Designing a minibinder against the protein B1L550

A protein surface that mixes oily side chains with charged ones poses a chemical dilemma. Covering the oily groups is favorable, but covering a charge takes away its water, a cost that a suitable partner must repay. The target here, the protein with UniProt accession B1L550, offers such a surface, and the binder is a miniprotein of 80 residues.

Target sequence: MRLPEELLERARDIHSEAPSHRIKLDRVGSFGLKVPVEFKGFLLLAEADVWVSLPEGRRGVDLSRQVEAIYELSNPPKDPFSLCREAAISLLEKLNYADSSGVSIRFDAPLQDGESLKYYGVEISSIASDEIINKIRVEILGMTACPCTAELIRAYKSSEIAATHTQRSLGILEVSTKAEHPDPDKLASIIERAMSSPLRTYTKRPDEGGLVIRSLSNARLAEDVVREMIHLFLEEFGHLPEDTHILAAVRSMESVHMHDIYAERSFSLDEIRKEISSH

Starting binder sequence: MKVEIRFEGDDPWAFRWALEFMREMAKYYGAEVEYRIEGDRLTIKITGLPERIRRWLARLAEFLAERFGIEVEYTIELKE

This is the structural model for those sequences.
């Protein structure tokens, strides 16, 4: 049942009042919105979060205006990076009591895999204040092969048998920068190239054999997958601003263990270059 | 506001996408959604949407028709 609209004229504007406890809030918003985006010609249904800061003297945020701002910009559908940045700016303009705003957009990005598609996870965000900070996180599954077990088996059978356990591993690259968002496909490629082998949606039996042989030939510790991800990232994206922050991580779902293995390194470009050059 | 959107065409993927998106948007506003698929026609009825998104809905319906190459009719009843 809807209430009569004339009640709006008689009701207090609760949002503009001062709160009983004058405490600023960092993020007040609407999370889990569905918005359409267009990515590489594909029309996708993404999930978005929108928020603003709330000063200590204001009781509430006009939540309907937040949502309508991103819906307005999402129609017609456009690329998610433009939507993300433009929505963050629009929030600050429309909700002028805030000193910062943020938008996050999450989607599964399609990637050509032979004659079919596979998908990898993308989350982008833009935080607007006196400057804009852009962040992107890419997650993609690959295959890893254990080098320790491979070496043990080789030593036991004098290299006649190439065997080790293989497993799915989730590679993660996260980049926070004042520059434009890095291309998610390039980040996904870096992660896959650092793994022992990519995963495929569908393979025929000769191709499956090749993937397994590649895995075994390219066995890597989770730690070395992370190191390789960093090396490849610096080759591709070393031109980004020096204060760009990166997280590279791998979570390996080890087939012979009850638990996962995890390796991670975070750094700024300035920091990692000094580290590498000192050796 | 009551909205009825009718899609006519031979593209079940387009129908599924349109229905999924309309359901999610309606859920945000607390609106009720009914739909019916009869051969090459998808009818979506949404009640409880605010009037202020009327133009946005019309633009979206036209975009879907153009993008998927299907015919779209819509009616928007203001009040109730």
């Amino acid at each position: 049942m809807r209430l009569p609209e004339e009640l709006l004229e008689r009701a207090r504007d609760i949002h503009s009042e001062a709160p009983s406890h004058r405490i600023k809030l960092d993020r007040v918003g609407s999370f889990g919105l569905k918005v359409p985006v267009e990515f590489k010609g594909f029309l996708l249904l993404a999930e978005a979060d929108v928020w603003v800061s709330l000063p200590e003297g204001r009781r509430g945020v006009d939540l309907s205006r937040q949502v309508e701002a991103i819906y307005e910009l999402s129609n017609p559908p456009k690329d998610p990076f433009s939507l993300c940045r433009e929505a963050a700016i629009s929030l600050l303009e429309k909700l002028n009591y805030a000193d910062s705003s943020g938008v996050s957009i999450r989607f599964d990005a399609p990637l050509q895999d032979g004659e079919s598609l596979k998908y990898y996870g993308v989350e982008i965000s833009s935080i607007a204040s006196d400057e804009i900070i852009n962040k992107i996180r890419v997650e993609i599954l690959g295959m890893t092969a254990c080098p320790c077990t491979a070496e043990l088996i080789r030593a036991y059978k004098s290299s006649e048998i190439a065997a080790t356990h293989t497993q799915r591993s989730l590679g993660i690259l996260e980049v926070s920068t004042k520059a434009e968002h890095p291309d998610p496909d390039k980040l996904a490629s870096i992660i896959e190239r650092a793994m022992s082998s990519p995963l495929r949606t569908y393979t025929k039996r000769p191709d499956e054999g090749g993937l397994v042989i590649r895995s075994l030939s390219n066995a890597r510790l989770a730690e070395d997958v992370v190191r390789e991800m960093i090396h490849l990232f610096l080759e591709e994206f070393g031109h980004l601003p020096e204060d760009t922050h990166i997280l590279a991580a791998v979570r390996s779902m080890e087939s012979v263990h009850m638990h996962d293995i995890y390796a991670e390194r975070s750094f700024s470009l300035d920091e990692i270059r000094k580290e590498i050059s000192s050796h | 506001m009551k909205v009825e959107i009718r899609f006519e065409g031979d593209d079940p993927w387009a129908f599924r996408w349109a229905l999924e998106f309309m359901r999610e948007m309606a859920k945000y506003y607390g609106a009720e959604v009914e739909y019916r698929i009869e051969g090459d026609r998808l009818t979506i009825k949404i009640t409880g949407l605010p009037e202020r998104i009327r133009r946005w809905l019309a633009r979206l319906a036209e975009f879907l028709a153009e993008r998927f190459g299907i015919e779209v009719e819509y009616t928007i009843e203001l009040k109730e």

All structures and binding effects come from computer models of the interface, not from measurements. Each variant is made from the current lead, meaning the best design so far, and compared with it. The first lead is the starting binder, which cannot be placed on the target with confidence.

1. Would one expect a variant with Glu24Gln and Trp56Asn to bind less well than the starting design? No, equally poor binding is predicted. The first change removes a negative charge from the binder's first helix, and the second trades a large aromatic ring in its second helix for a small amide. Neither design settles into a reliable position on the target, so there are no contacts to compare. The starting design remains the current lead.

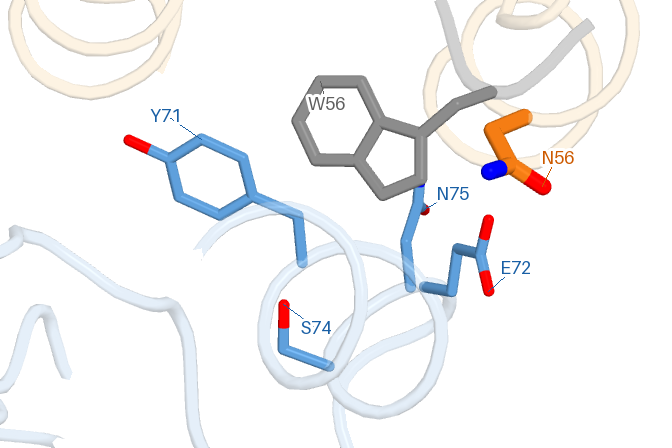
Trp56Asn is shown near target Tyr71, Glu72, Ser74 and Asn75, with the old side chain in gray, the new one in orange and the target's residues in blue. These views use one predicted model apiece and draw its polar contacts as dashes; the description keeps to bonds found in a majority of the models.

2. In which direction does Met1Ser shift predicted affinity for the target? Upward, and by a wide margin. The binder now takes up a defined position, yet the small, polar serine at the start of its first strand makes no lasting contact with the target. Its contacts therefore do not explain the gain, which is presumably indirect. Met1Ser is carried forward.

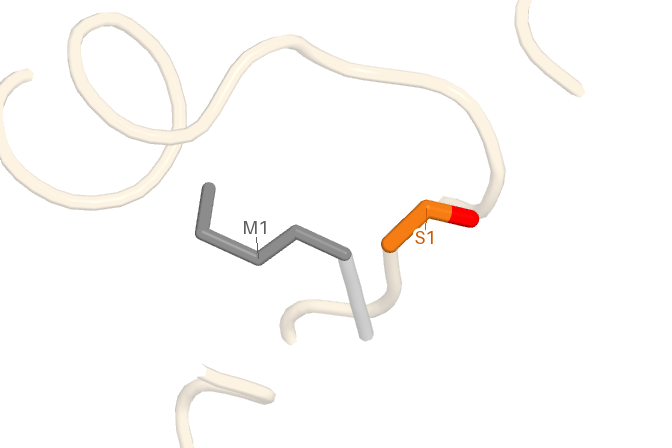
Met1Ser is shown, with no target residue near enough to be drawn.

3. Given Trp17Tyr, Glu24His and Leu60Ser, would the binder be expected to hold the target more firmly? No, its modelled grip is far weaker. In the current lead, the first helix lays Trp17 against target Pro36, Leu43 and Leu45, and Glu24 against target Lys34, while Leu60 in the second helix meets target Asn75 and Pro77. The variant has no dependable placement. Shrinking the ring at 17 and putting serine at 60 plausibly removes nonpolar surface that covers the target's leucines and prolines, but no single change can be blamed. All three are dropped.

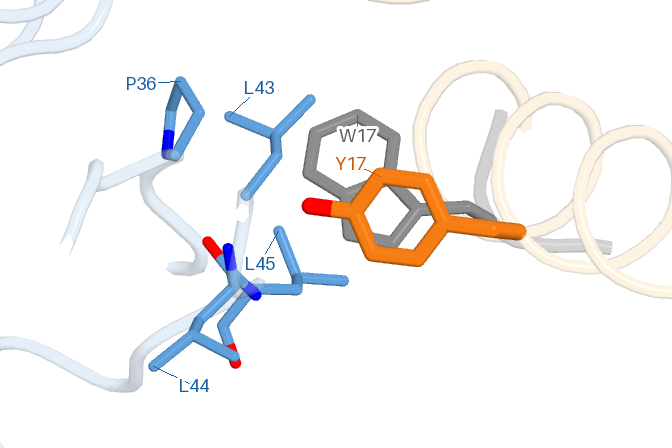
Trp17Tyr is shown with target Pro36, Leu43, Leu44 and Leu45.

4. Is the combination of Met25Ala, Ile70Val and Leu78Asp neutral for binding? No, it is predicted to be detrimental, and the binder's position becomes uncertain. Of the three original residues, only Met25, in the first helix, steadily touches the target, resting against its Tyr71. Alanine is probably too short to reach that ring. The binder's Ile70 and Leu78 lie in loops, and changing them could also matter through the fold. The current lead stands.

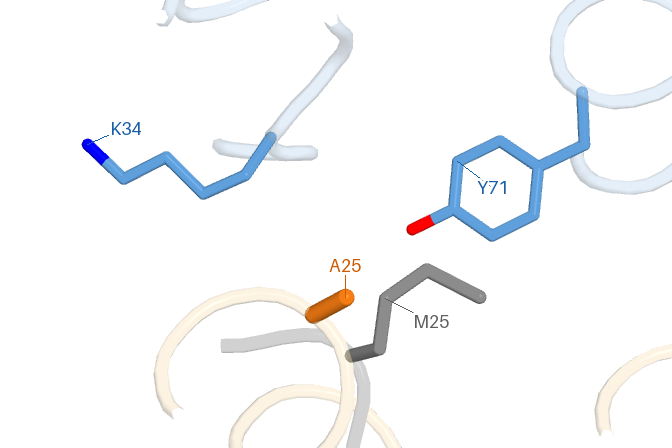
Met25Ala is shown with target Lys34 and Tyr71.

5. Is the Glu80Tyr variant expected to bind less well than the current lead? Yes, weaker binding is predicted. Glu80, at the binder's tail, only grazes target Arg2 and Glu5, whereas tyrosine lies against Arg2. Elsewhere, however, binder Arg52 gives up its salt bridge to target Glu68 and leans on target Glu72. A reasonable inference is that the added packing does not repay the lost charge pair. Glu80 stays.

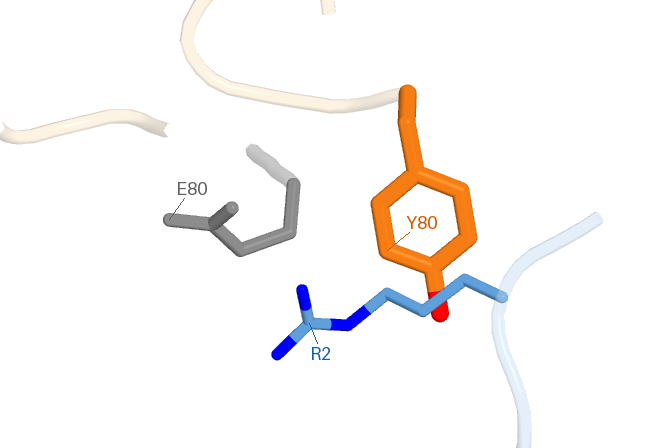
Glu80Tyr is shown with target Arg2, the old binder being superimposed on the new pose.

6. Which way does computed affinity move with Ser1Met and Glu32Thr? Downward, according to the prediction. Neither Ser1 in the binder's first strand nor Glu32 in its second keeps up any contact with the target, yet the variant can no longer be placed reliably. Restoring methionine undoes the change in variant 2, which makes it the likelier cause, although the contacts offer no mechanism. This variant is set aside.

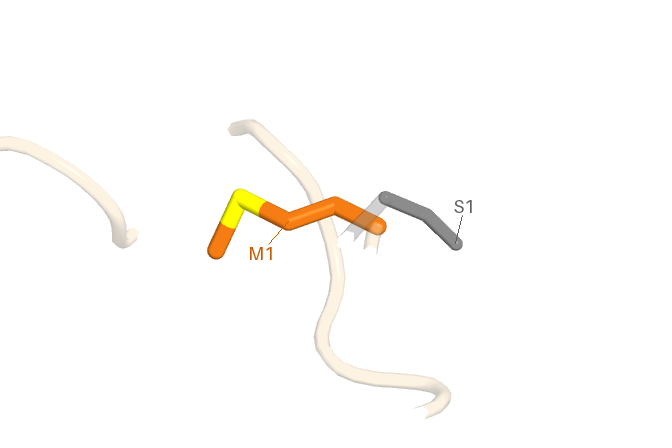
Ser1Met is shown, with no target residue within drawing distance.

7. Would the modelled binder hold on more tightly with Lys27Glu, Glu32Thr and Leu78Asp? Yes, a firmer hold is computed. These positions, in the first helix, the second strand and a loop, have no persistent target contact before or after. Nearby, though, binder Glu24 gains a salt bridge to target Lys34, and binder Tyr28 reaches target Gly32. Reversing the charge at 27 may make that stretch of helix more welcoming to the lysine, but the changes are not tested separately. All three enter the current lead, so Glu32Thr and Leu78Asp, both seen in poorer variants, are at least tolerable here.

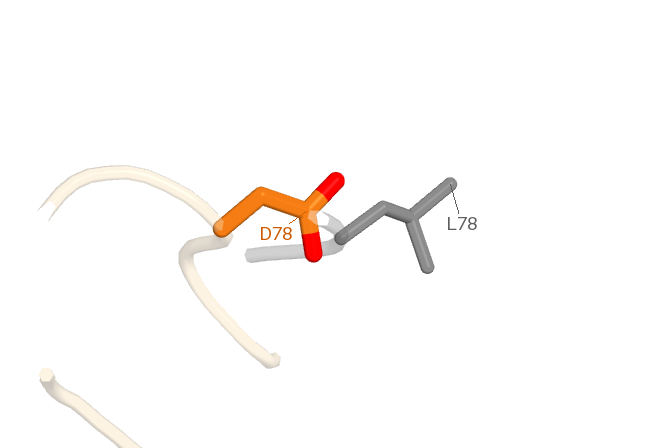
Leu78Asp is shown, with no target residue close enough to appear.

8. Are Phe21Trp and Glu24Trp, taken together, neutral for binding? No, they are predicted to be severely detrimental. In the binder's first helix, Phe21 fits against target Lys34, Val35, Pro36 and Leu45, and Glu24 pairs with that same lysine. With two tryptophans about a turn apart, no credible bound arrangement emerges. They may be too bulky for the space over the target's strands, and the salt bridge is forfeited too, but each change's share is unknown. Neither is kept.

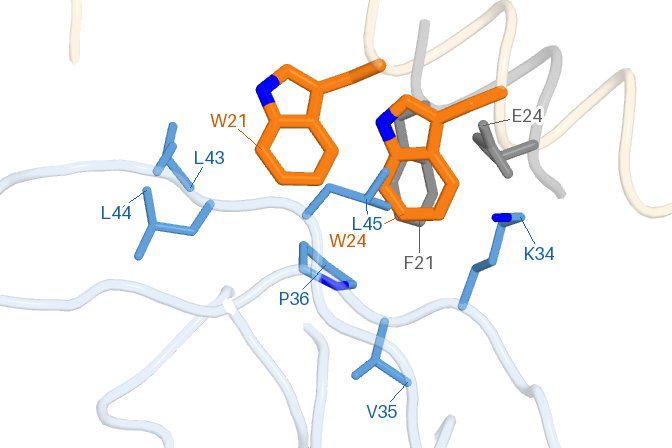
Phe21Trp and Glu24Trp are shown with target Lys34, Val35, Pro36, Leu43, Leu44 and Leu45.

9. Is a variant with Glu24Tyr and Glu27Gln predicted to bind less well than the current lead? No, comparable binding is expected. Tyr24 cannot form the salt bridge to target Lys34, but it lies along target Leu33 and Lys34 and hydrogen bonds to the Lys34 backbone and to target Tyr71. Binder Tyr28 moves from target Gly32 to Val67, binder Phe21 loses touch with target Lys34 and Val35, and position 27 still has no steady partner. Gains and losses appear to cancel, and the current lead is unchanged.

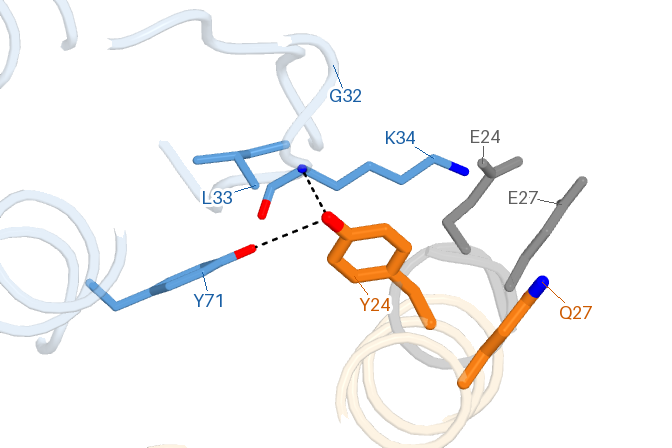
Glu24Tyr and Glu27Gln are shown with target Gly32, Leu33, Lys34 and Tyr71.

10. In which direction do the binder changes Ile37Leu, Glu38Asp and Leu60Phe push predicted affinity? Upward, as modelled. The first two are conservative swaps in the second strand, without regular target contact in either form. In the second helix, Leu60 touches only target Pro77 in the current lead, while phenylalanine spans target Pro36, Asn75 and Pro77. Aromatic rings sit well against proline, so Leu60Phe is a plausible source of the gain, though it is not isolated. The improvement comes despite lost contacts between binder Trp17 and target Pro36, and binder Glu20 and target Leu45, and a lost hydrogen bond from the binder's Trp56 backbone to target Asn75. All three changes are adopted.

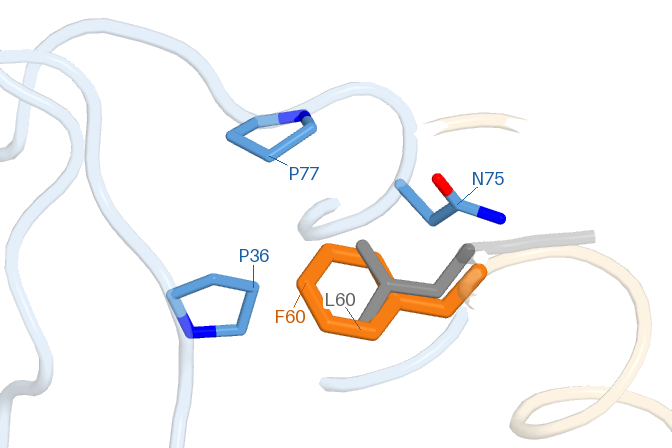
Leu60Phe is shown with target Pro36, Asn75 and Pro77.

11. Would Glu24Tyr alone be expected to give this new lead a firmer hold? No, the predicted hold is about as firm as before. Tyrosine again trades the salt bridge for contact with target Leu33 and hydrogen bonds to the target's Lys34 backbone and Tyr71, and it lacks glutamate's contact with target Leu45. Binder Trp17 and Glu20 recover target Pro36 and Leu45, respectively, and binder Tyr28 shifts from target Gly32 to Val67. Against that, binder Phe21 leaves target Val35 and binder Ile53 leaves target Tyr71. The exchange seems even, and the variant is not adopted.

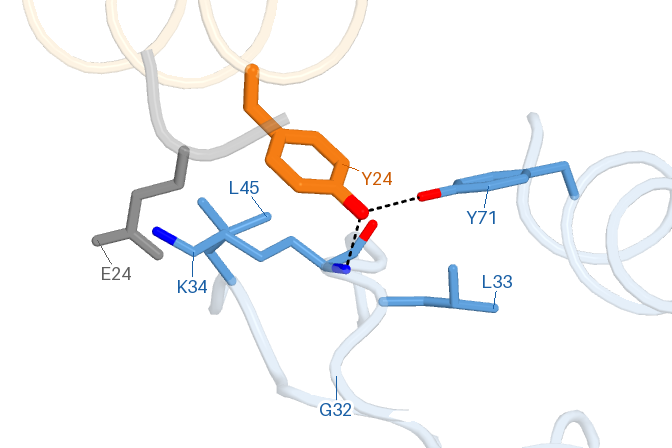
Glu24Tyr is shown with target Gly32, Leu33, Lys34, Leu45 and Tyr71.

12. Is Glu24Tyr neutral when paired with Phe63Tyr? Not quite: the pair is computed to be slightly beneficial. Tyr24 makes the same contacts as in variant 11. In the second helix, Phe63 touches target Leu43, Pro76 and Pro77; tyrosine keeps both prolines, leaves Leu43, and both touches and hydrogen bonds to target Glu38. The binder's Trp56 backbone also regains its bond to target Asn75. Since Glu24Tyr alone makes little difference, the small gain points to Phe63Tyr, at least in this pairing, probably because its hydroxyl gives the target's carboxylate a partner. Both changes join the current lead.

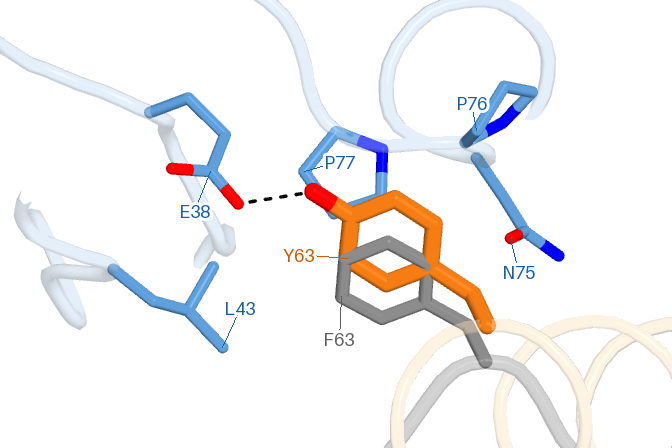
Phe63Tyr is shown with target Glu38, Leu43, Asn75, Pro76 and Pro77.

13. Is the Glu20Ala variant predicted to bind less well than the current lead? No, similar binding is expected. Glu20, in the first helix, merely brushes target Leu45, and alanine makes no steady contact, so there seems little to lose. A salt bridge appears between binder Glu80 and target Arg2 without evident net benefit. Glu20 is retained.

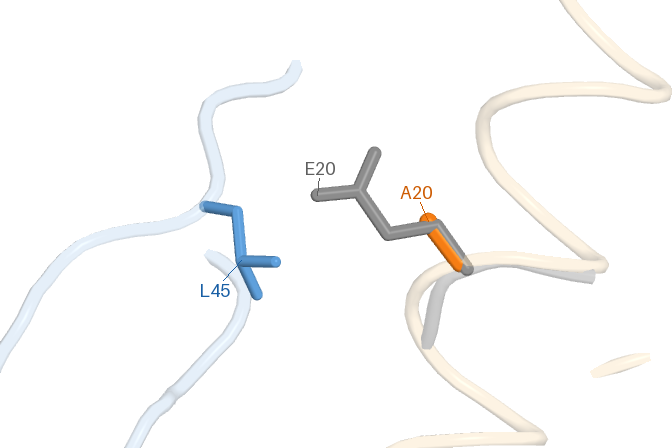
Glu20Ala is shown with target Leu45.

14. Which way does Arg67Leu shift modelled affinity? Downward, and the predicted drop is large. From the second helix, Arg67 lies against target Glu38, forms a salt bridge with it and hydrogen bonds to the backbone of target Gly41. Leucine can make neither polar interaction and touches target Leu43 instead. The hydrogen bonds from binder Trp17 to the target's Leu43 backbone and from binder Tyr63 to target Glu38 also vanish, as does binder Phe60's contact with target Asn75. New links from binder Arg52 to target Glu72 and binder Trp56 to target Pro36 do not compensate. Arginine appears to anchor a polar network here, and it stays.

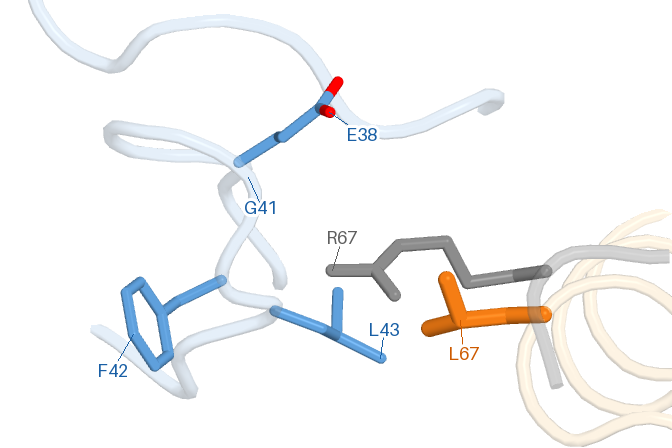
Arg67Leu is shown with target Glu38, Gly41, Phe42 and Leu43.

The best design overall is variant 12: SKVEIRFEGDDPWAFRWALEFMRYMAEYYGATVEYRLDGDRLTIKITGLPERIRRWLARFAEYLAERFGIEVEYTIEDKE

It carries Met1Ser, Glu24Tyr, Lys27Glu, Glu32Thr, Ile37Leu, Glu38Asp, Leu60Phe, Phe63Tyr and Leu78Asp. It is predicted to bind far better than the starting design, with moderate confidence in the modelled interface.

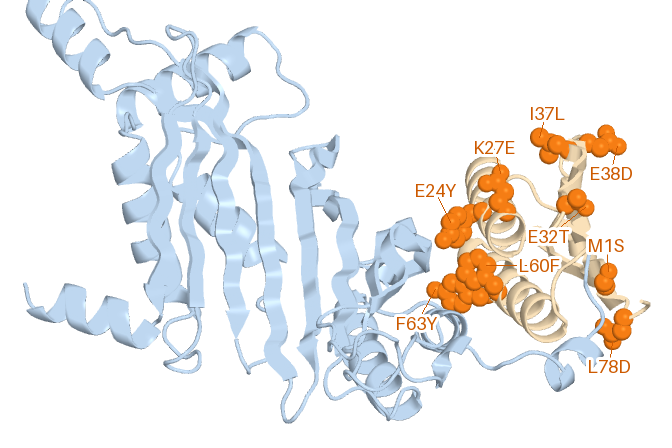
The whole final complex is shown with the target in pale blue, the binder in pale orange and the side chains that differ from the start as orange spheres.

For this target, the predictions favor two helices with a largely aromatic face. On the binder's first helix, Trp17 and Phe21 cover the nonpolar patch around target Pro36 and Leu45, Met25 meets target Tyr71, and Tyr28 meets target Leu33 and Val67. Position 24 serves about equally well as glutamate, pairing with the charge of target Lys34, or as tyrosine, bonding to its backbone. Position 20 tolerates alanine.

On the second helix, the favored designs set Phe60 and Tyr63 against the target's prolines, with Tyr63 and especially Arg67 supplying polar partners for target Glu38. Binder Arg52 pairs with target Glu68, binder Trp56 rests on target Tyr71 and Asn75, and binder Phe68 covers target Leu43, although none of these three is tested alone. Away from the interface, serine is preferred to methionine at position 1, for reasons the contacts do not reveal. The predictions argue against leucine at 67, tyrosine at 80, paired tryptophans at 21 and 24, and combinations that trim nonpolar side chains at 17, 25 or 60.